Substitutions in a minibinder against a Rhabditida polysaccharide biosynthesis domain-containing protein

The target is a polysaccharide biosynthesis domain-containing protein from Rhabditida.

Target sequence: MPVNENDFNDPEKYINDESIELAWAIKAAERANIHINLLMGCDTKSLKLNRHQPDIDKAFREAFPDMNVRMVGETELKSGDMKEKWRVFCELFKESIDDYSMGTLMRIEAQKAYSDANTIIVPKIIFLAVEGARNTEGINEDLKQCYTLDHQLNTAPL

Starting binder: QEKPHIWAFFLRAVKNGDVELTKKLLIRLFKLRYEMAKHHGSLFGDEEYVKKSKREYEKAKSNEKNEEFWKKTLEKWQKLLAQ

Computed backbone of the complex, before any changes:
Amino acid sequence: MPVNENDFNDPEKYINDESIELAWAIKAAERANIHINLLMGCDTKSLKLNRHQPDIDKAFREAFPDMNVRMVGETELKSGDMKEKWRVFCELFKESIDDYSMGTLMRIEAQKAYSDANTIIVPKIIFLAVEGARNTEGINEDLKQCYTLDHQLNTAPL
Amino acid sequence: QEKPHIWAFFLRAVKNGDVELTKKLLIRLFKLRYEMAKHHGSLFGDEEYVKKSKREYEKAKSNEKNEEFWKKTLEKWQKLLAQ
């Protein structure tokens, strides 16, 4: 039977399907690998992650002028009034960023690569904001040798 | 002093048929996504995304010791990567 529009919009159909979101998982891992390779191979101050990155960068520092983006984990995402601040910020980009809420792998500490211990999943727009700031503020360029070494150690043959 | 696992190895683990590494990384990945969905799902008004993320994580976790489940999952994934 042909797949129809209702099949894609019916969450109960996906509950019964053993073929879960493997495609999402593959794409998430691919994106992280591409990202770390760009961080290692490019001048990160010039690296634009999205065509709207200048608007994202400006809005981010207006909303979060003092956030330390060298480390962004659960505290920076969840504590105090951060949840509401992030909601207001993300809403600005609902219409301009494709899949702005899609789960995206992000490094917690900018000095490390993508390892199990240094990875969180955030909405795409938050990934763009944090890694954008790491790029434009020179943080990733300053830490390039650190996360490049970390990546090499994490991928070395056992 | 936790030994790191790199997500780049995830794609290789699937391609090479490493069932144990694939299982470990996928369960972790779905846990992280569920944690994101719980925290941020209300920001986007998407209760169905939270429900789906929980279901996928619980399915993976409840089958952690089910070798047949993971062999089947890995076979499906290998077919997707071959496309």

All structures and effects on binding described here come from computational prediction, not from laboratory measurement.

1. Leu11Lys comes out far behind the starting binder in the prediction, so the start remains the template. Leu11, on the binder's first helix, rests against target Ile26, Ala29 and Glu30, whereas the mutant cannot be placed reliably on the target. Burying a charge beside Ile26 and Ala29 probably costs more than pairing with Glu30 could repay.

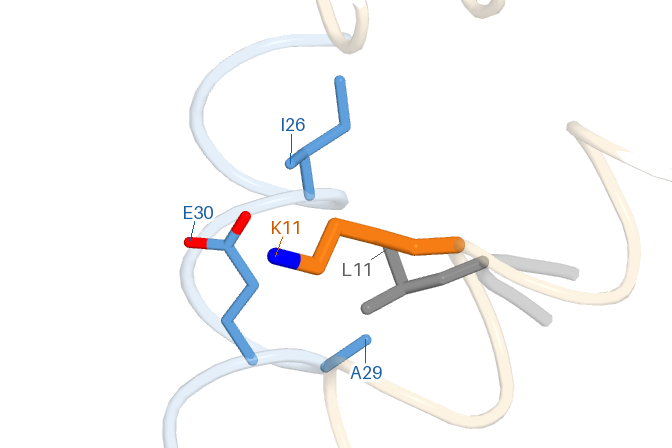
Leu11Lys laid onto the template's pose, with the old side chain in gray, the new one in orange and target Ile26, Ala29 and Glu30 in blue. Dashes in these pictures mark polar contacts in a single prediction; the text counts only contacts that most of the models share.

2. Leu29Arg/Phe44Asn/Glu56Arg ranks far lower than the template. On binder helix 2, Leu29 covers target Trp24, Ala25 and Ile121, and Phe44 meets target Cys90, Tyr100, Ser101 and Pro123. Glu56, on helix 3, lies against target Ile20. The mutant yields no trustworthy complex. Making two hydrophobic positions polar is a likely cause, but no substitution is tested alone.

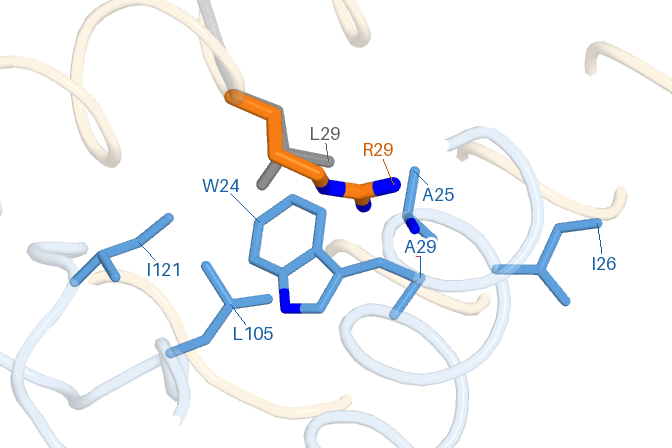
Leu29Arg overlaid on the template's pose, near target Trp24, Ala25, Leu105 and Ile121.

3. With Trp77Leu, predicted affinity is much higher, and this mutant becomes the template. The tryptophan on binder helix 4 touches target Leu22, Ala25 and Ile26, and leucine gives up only Ala25. Meanwhile binder Lys76 reaches target Leu22 and binder Leu80 reaches target Ala23, although binder Phe30 leaves target Ile20. The smaller side chain seems to let helix 4 settle more fully against the target helix.

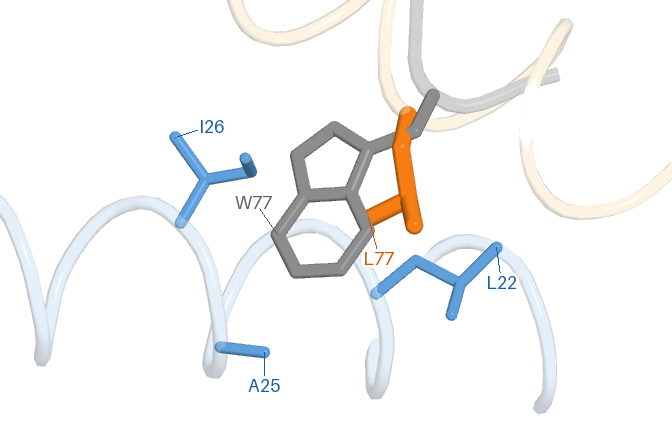
Trp77Leu beside target Leu22, Ala25 and Ile26.

4. Arg33Pro/Leu77Phe/Gln83Thr falls far behind the new template in the prediction, with no dependable binding mode. In the template, Arg33 forms a salt bridge with target Glu21 and leans on target Trp24, while the binder's terminal Gln83 has no lasting contact. Proline removes the charge and may distort helix 2, and phenylalanine returns bulk to binder position 77. Either could contribute.

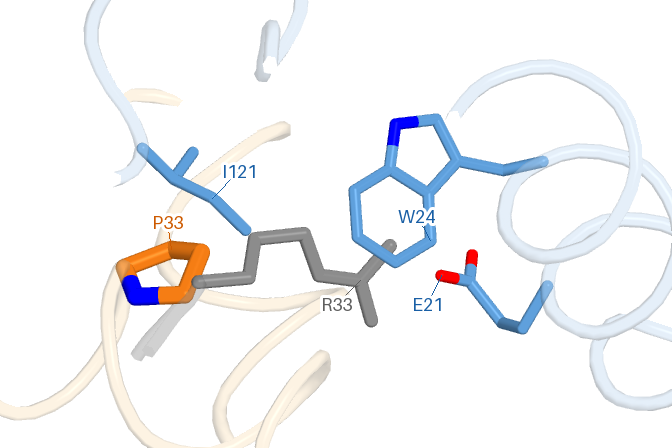
Arg33Pro superimposed on the template's pose, with target Glu21, Trp24 and Ile121.

5. Lys3His/Ile6Leu/Leu29Phe ranks lower. The binder's N-terminal loop actually gains contact: His3 meets target Leu158, and Leu6 lies against target Tyr114, Ser115, Asn154 and Thr155. Binder Phe29 keeps target Trp24 and Ala25 but trades Leu105 for Ala29, which binder Trp7 no longer touches. The larger ring may crowd this area, though the loop substitutions cannot be ruled out.

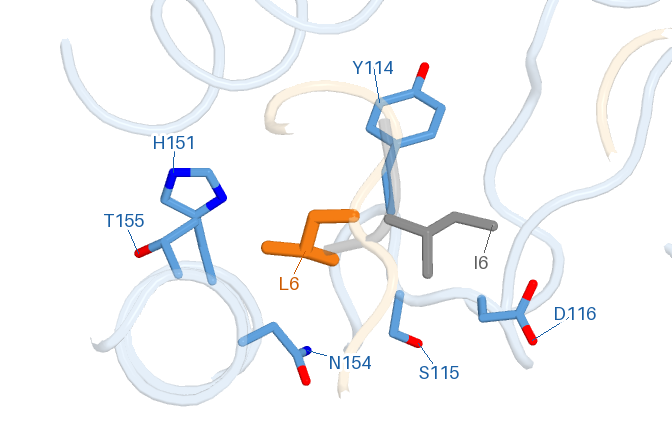
Ile6Leu among target Tyr114, Ser115, Asn154 and Thr155.

6. Predicted affinity is lower for Leu32Phe. Leucine at this helix 2 position sits on Ile121 in a target strand, and phenylalanine extends to the neighbouring Thr119 and Ile120 as well. Binder Phe9 also picks up target Leu158. These contacts do not explain the drop, but they show that touching more of the target need not raise a design's rank.

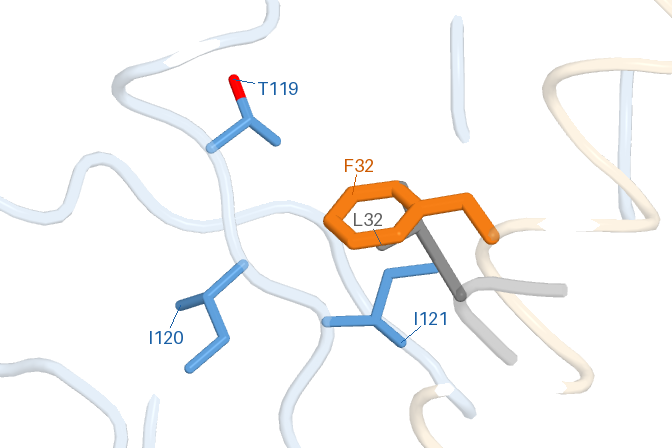
Leu32Phe against target Thr119, Ile120 and Ile121.

7. Tyr49Thr comes out behind in the prediction. Tyr49, on binder helix 3, only grazes target Gly103, and threonine has no consistent partner on the target. Binder Phe30 also loses its contact with target Trp24. With so little direct contact at stake, the tyrosine may matter mainly by supporting the binder's own helix packing.

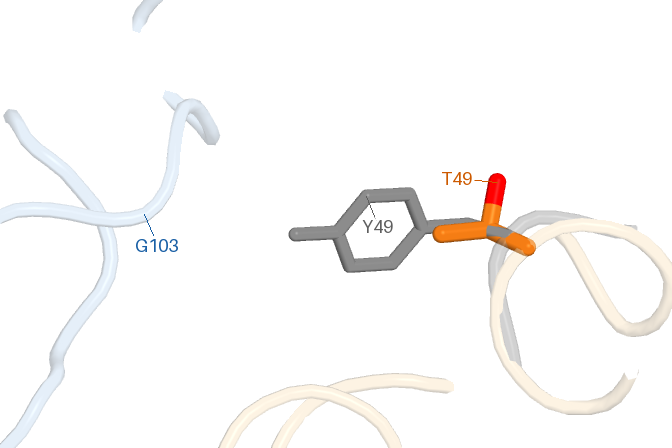
Tyr49Thr shown with target Gly103.

8. Trp7Tyr/Phe10Trp/Leu43Trp ranks about level with the template, which is kept. Binder Tyr7 still lies against target Ala29, Leu105, Tyr114 and Thr119 and adds Ala32, but lacks tryptophan's hydrogen bond to Thr119. Binder Trp10 adds target Ile26, and binder Trp43 adds target Trp86 and Cys90, while binder Leu29 loses target Ala25. Either these sites tolerate the new aromatic rings, or gains and losses cancel.

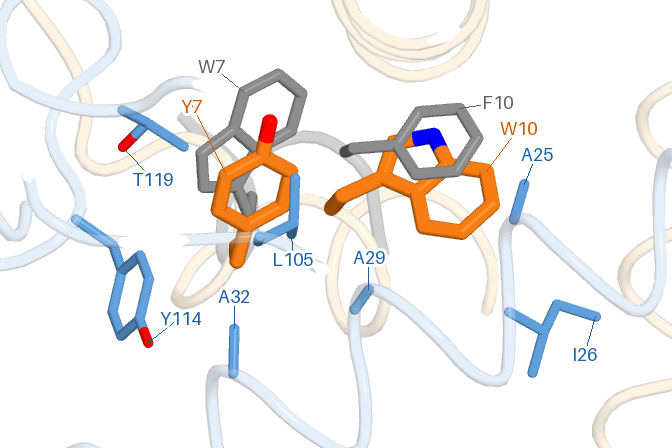
Trp7Tyr/Phe10Trp with target Ala25, Ile26, Ala29, Leu105, Tyr114 and Thr119.

9. For Arg28Gly/Lys59Tyr/Lys76Ile, predicted affinity is much lower. The salt bridges from binder Arg28 to target Asp116 and from binder Lys76 to target Glu18 disappear, although Ile76 still touches target Leu22. Binder position 59 has little contact to lose, and binder Leu81 comes away from target Ile26. The missing charge pairs are a plausible cause, and glycine may also loosen helix 2.

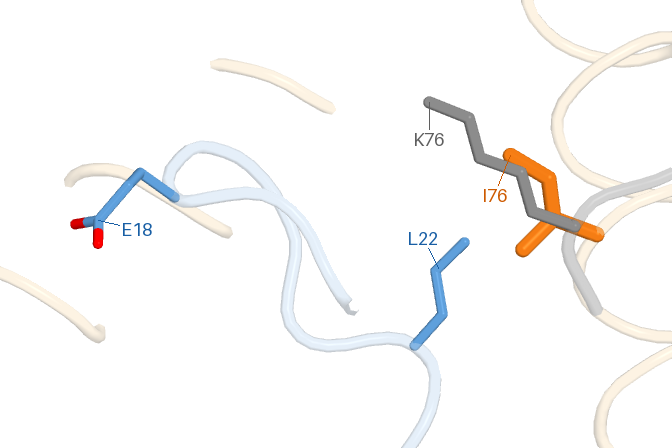
Lys76Ile next to target Glu18 and Leu22.

10. Ala8Gly/Leu43Lys/Leu77Tyr ranks far lower, and the binder shifts on the target. Binder Leu43 rests on target Lys83 and Arg87; lysine there pairs with target Glu84 but brings a positive charge close to Arg87. Binder Tyr77 hydrogen-bonds to the backbone of target Leu22 and loses Ile26, and binder Lys76 loses its salt bridge. Repulsion, renewed bulk at position 77 and a flexible glycine in helix 1 may all play a part.

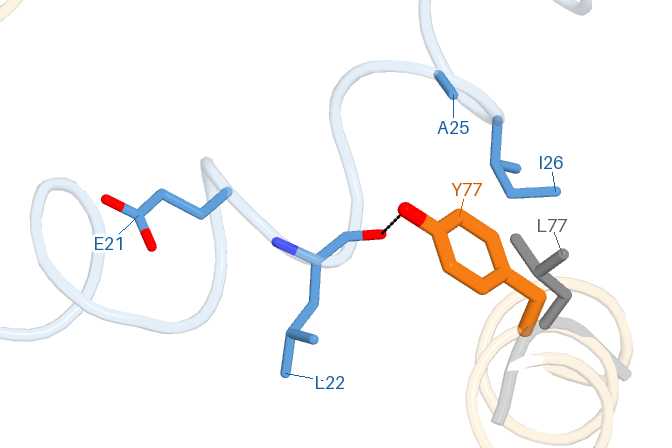
Leu77Tyr with target Glu21, Leu22, Ala25 and Ile26.

11. The prediction puts Ile6Arg/Ala8Ser/Phe30Val behind the template. Where binder Ile6 only brushes the target, arginine hydrogen-bonds to target His151 and the backbone of Asn154. Binder position 8 stays marginal either way. Shrinking binder Phe30 to valine keeps target Glu21 but gives up Trp24, and losing that aromatic contact may outweigh anything the arginine adds.

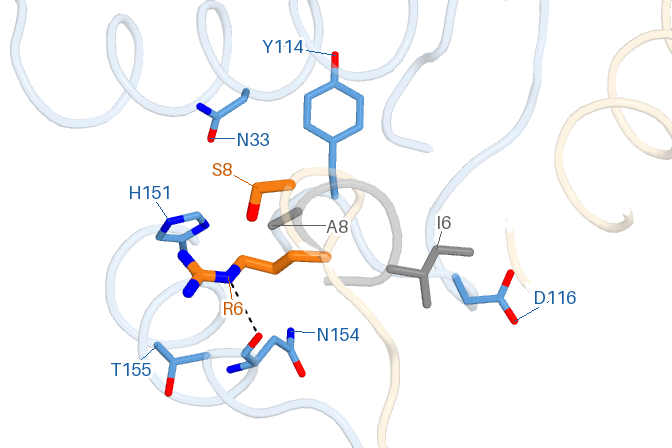
Ile6Arg/Ala8Ser near target Asn33, His151, Asn154 and Thr155.

12. Phe30Arg ranks far lower, and its placement on the target becomes uncertain. In the template, Phe30 lies against target Glu21 and Trp24. Arginine might seem a good partner for the glutamate, but this single substitution suggests that the site needs a large nonpolar surface more than a charge. That also fits the valine in mutant 11.

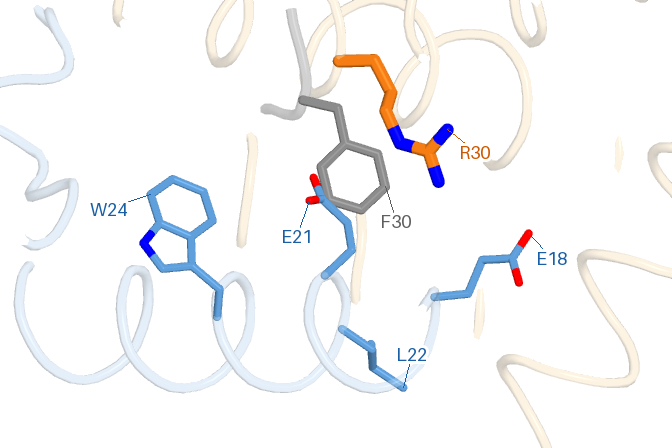
Phe30Arg with target Glu18, Glu21, Leu22 and Trp24.

13. Arg33Glu lowers predicted affinity. The binder's new glutamate still touches target Trp24, but the salt bridge to target Glu21 turns into a close approach of negative charges. Binder Lys52 gains contact with target Asp17 without making up the difference. Since the contact with Trp24 survives, charge reversal is the likeliest explanation.

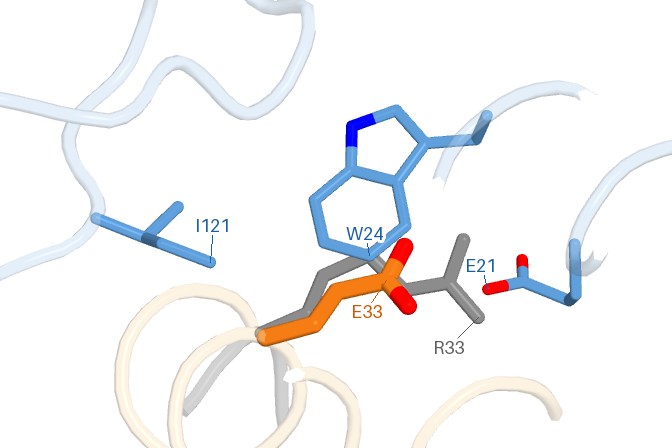
Arg33Glu beside target Glu21, Trp24 and Ile121.

14. Phe10Gln/His39Ser/Glu56His comes out behind in the prediction. Binder Gln10 keeps target Ala29 but loses Ala25. Binder Ser39 still meets target Lys78, yet lacks histidine's contact with target Lys83 and its hydrogen bond to the backbone of target Leu77. Binder His56 gains a hydrogen bond to target Asp17, while binder Leu81 loses target Ile26. Thinner packing at several sites probably outweighs the new bond.

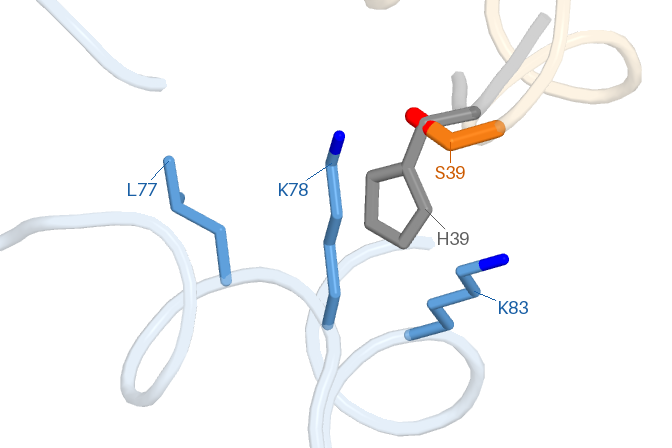
His39Ser with target Leu77, Lys78 and Lys83.

15. Ile6His/Arg28Lys/His40Met comes out ahead in the prediction and becomes the template. Binder His6 nestles among target Tyr114, His151, Asn154 and Thr155 and hydrogen-bonds to His151. Binder Lys28 preserves the salt bridge to target Asp116, and binder Met40 keeps target Leu77 while leaving Pro123. Binder Trp7 gains a backbone hydrogen bond with target Tyr114, and binder Leu32 reaches target Ile120. A better-seated N-terminus may help, but the gain belongs to the substitutions as a set.

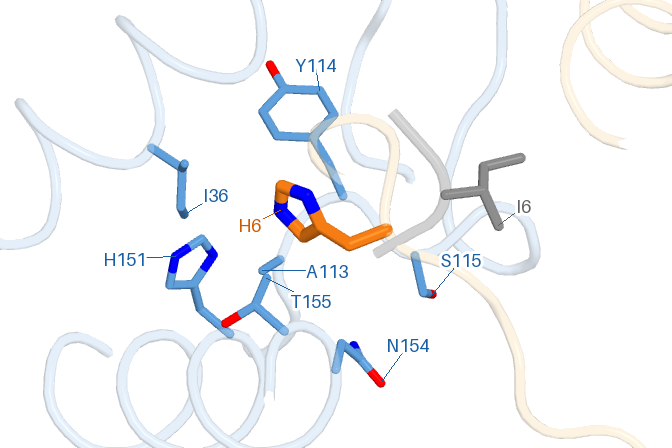
Ile6His among target Tyr114, His151, Asn154 and Thr155.

16. His6Ser leaves predicted affinity about unchanged, so the template keeps histidine. Serine touches only target Asn154 and loses the hydrogen bond to target His151. Nearby, binder Pro4 meets target Ala117, and binder His5 and Phe9 meet target Leu158, while helix 2 sheds some contact. The loop may compensate by rearranging, and the histidine side chain appears dispensable for the gain in mutant 15.

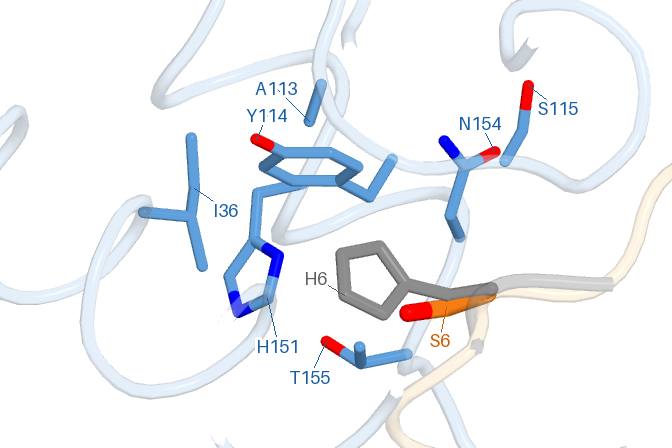
His6Ser near target Tyr114, His151, Asn154 and Thr155.

The best design overall is mutant 15, which carries Ile6His/Arg28Lys/His40Met/Trp77Leu. It ranks far higher than the start, and its interface is predicted with confidence.

Final sequence: QEKPHHWAFFLRAVKNGDVELTKKLLIKLFKLRYEMAKHMGSLFGDEEYVKKSKREYEKAKSNEKNEEFWKKTLEKLQKLLAQ

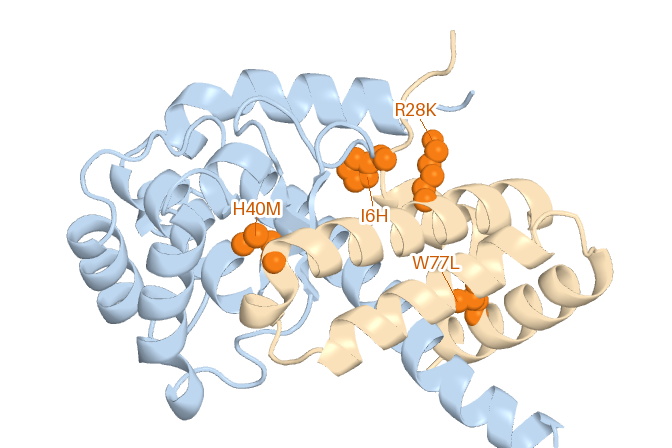
The whole final complex, with the target in pale blue, the binder in pale orange and the side chains that differ from the start as orange spheres.

The predictions favor a binder that covers the target helix from Leu22 to Ala29 with well-fitted hydrophobic side chains. The clearest evidence, from single substitutions, supports leucine at binder position 11, phenylalanine at 30 against target Trp24, and leucine rather than tryptophan at 77 against target Leu22 and Ile26. Binder position 32 likewise prefers leucine to phenylalanine on the target strand. With less certainty, the combined mutants support aromatics at binder positions 7, 10 and 44, leucine at 29 and a nonpolar residue at 43.

Around that core, the predictions favor positive charges facing the target's acidic residues: binder Arg33 for Glu21 and, more tentatively, arginine or lysine at binder position 28 for Asp116 and binder Lys76 for Glu18. Binder position 6 accepts histidine or serine, and binder Tyr49 is worth keeping despite its faint contact. The things to avoid are charges in the hydrophobic patch, like charges facing each other, extra bulk at positions 32 and 77, and probably proline or glycine within the helices.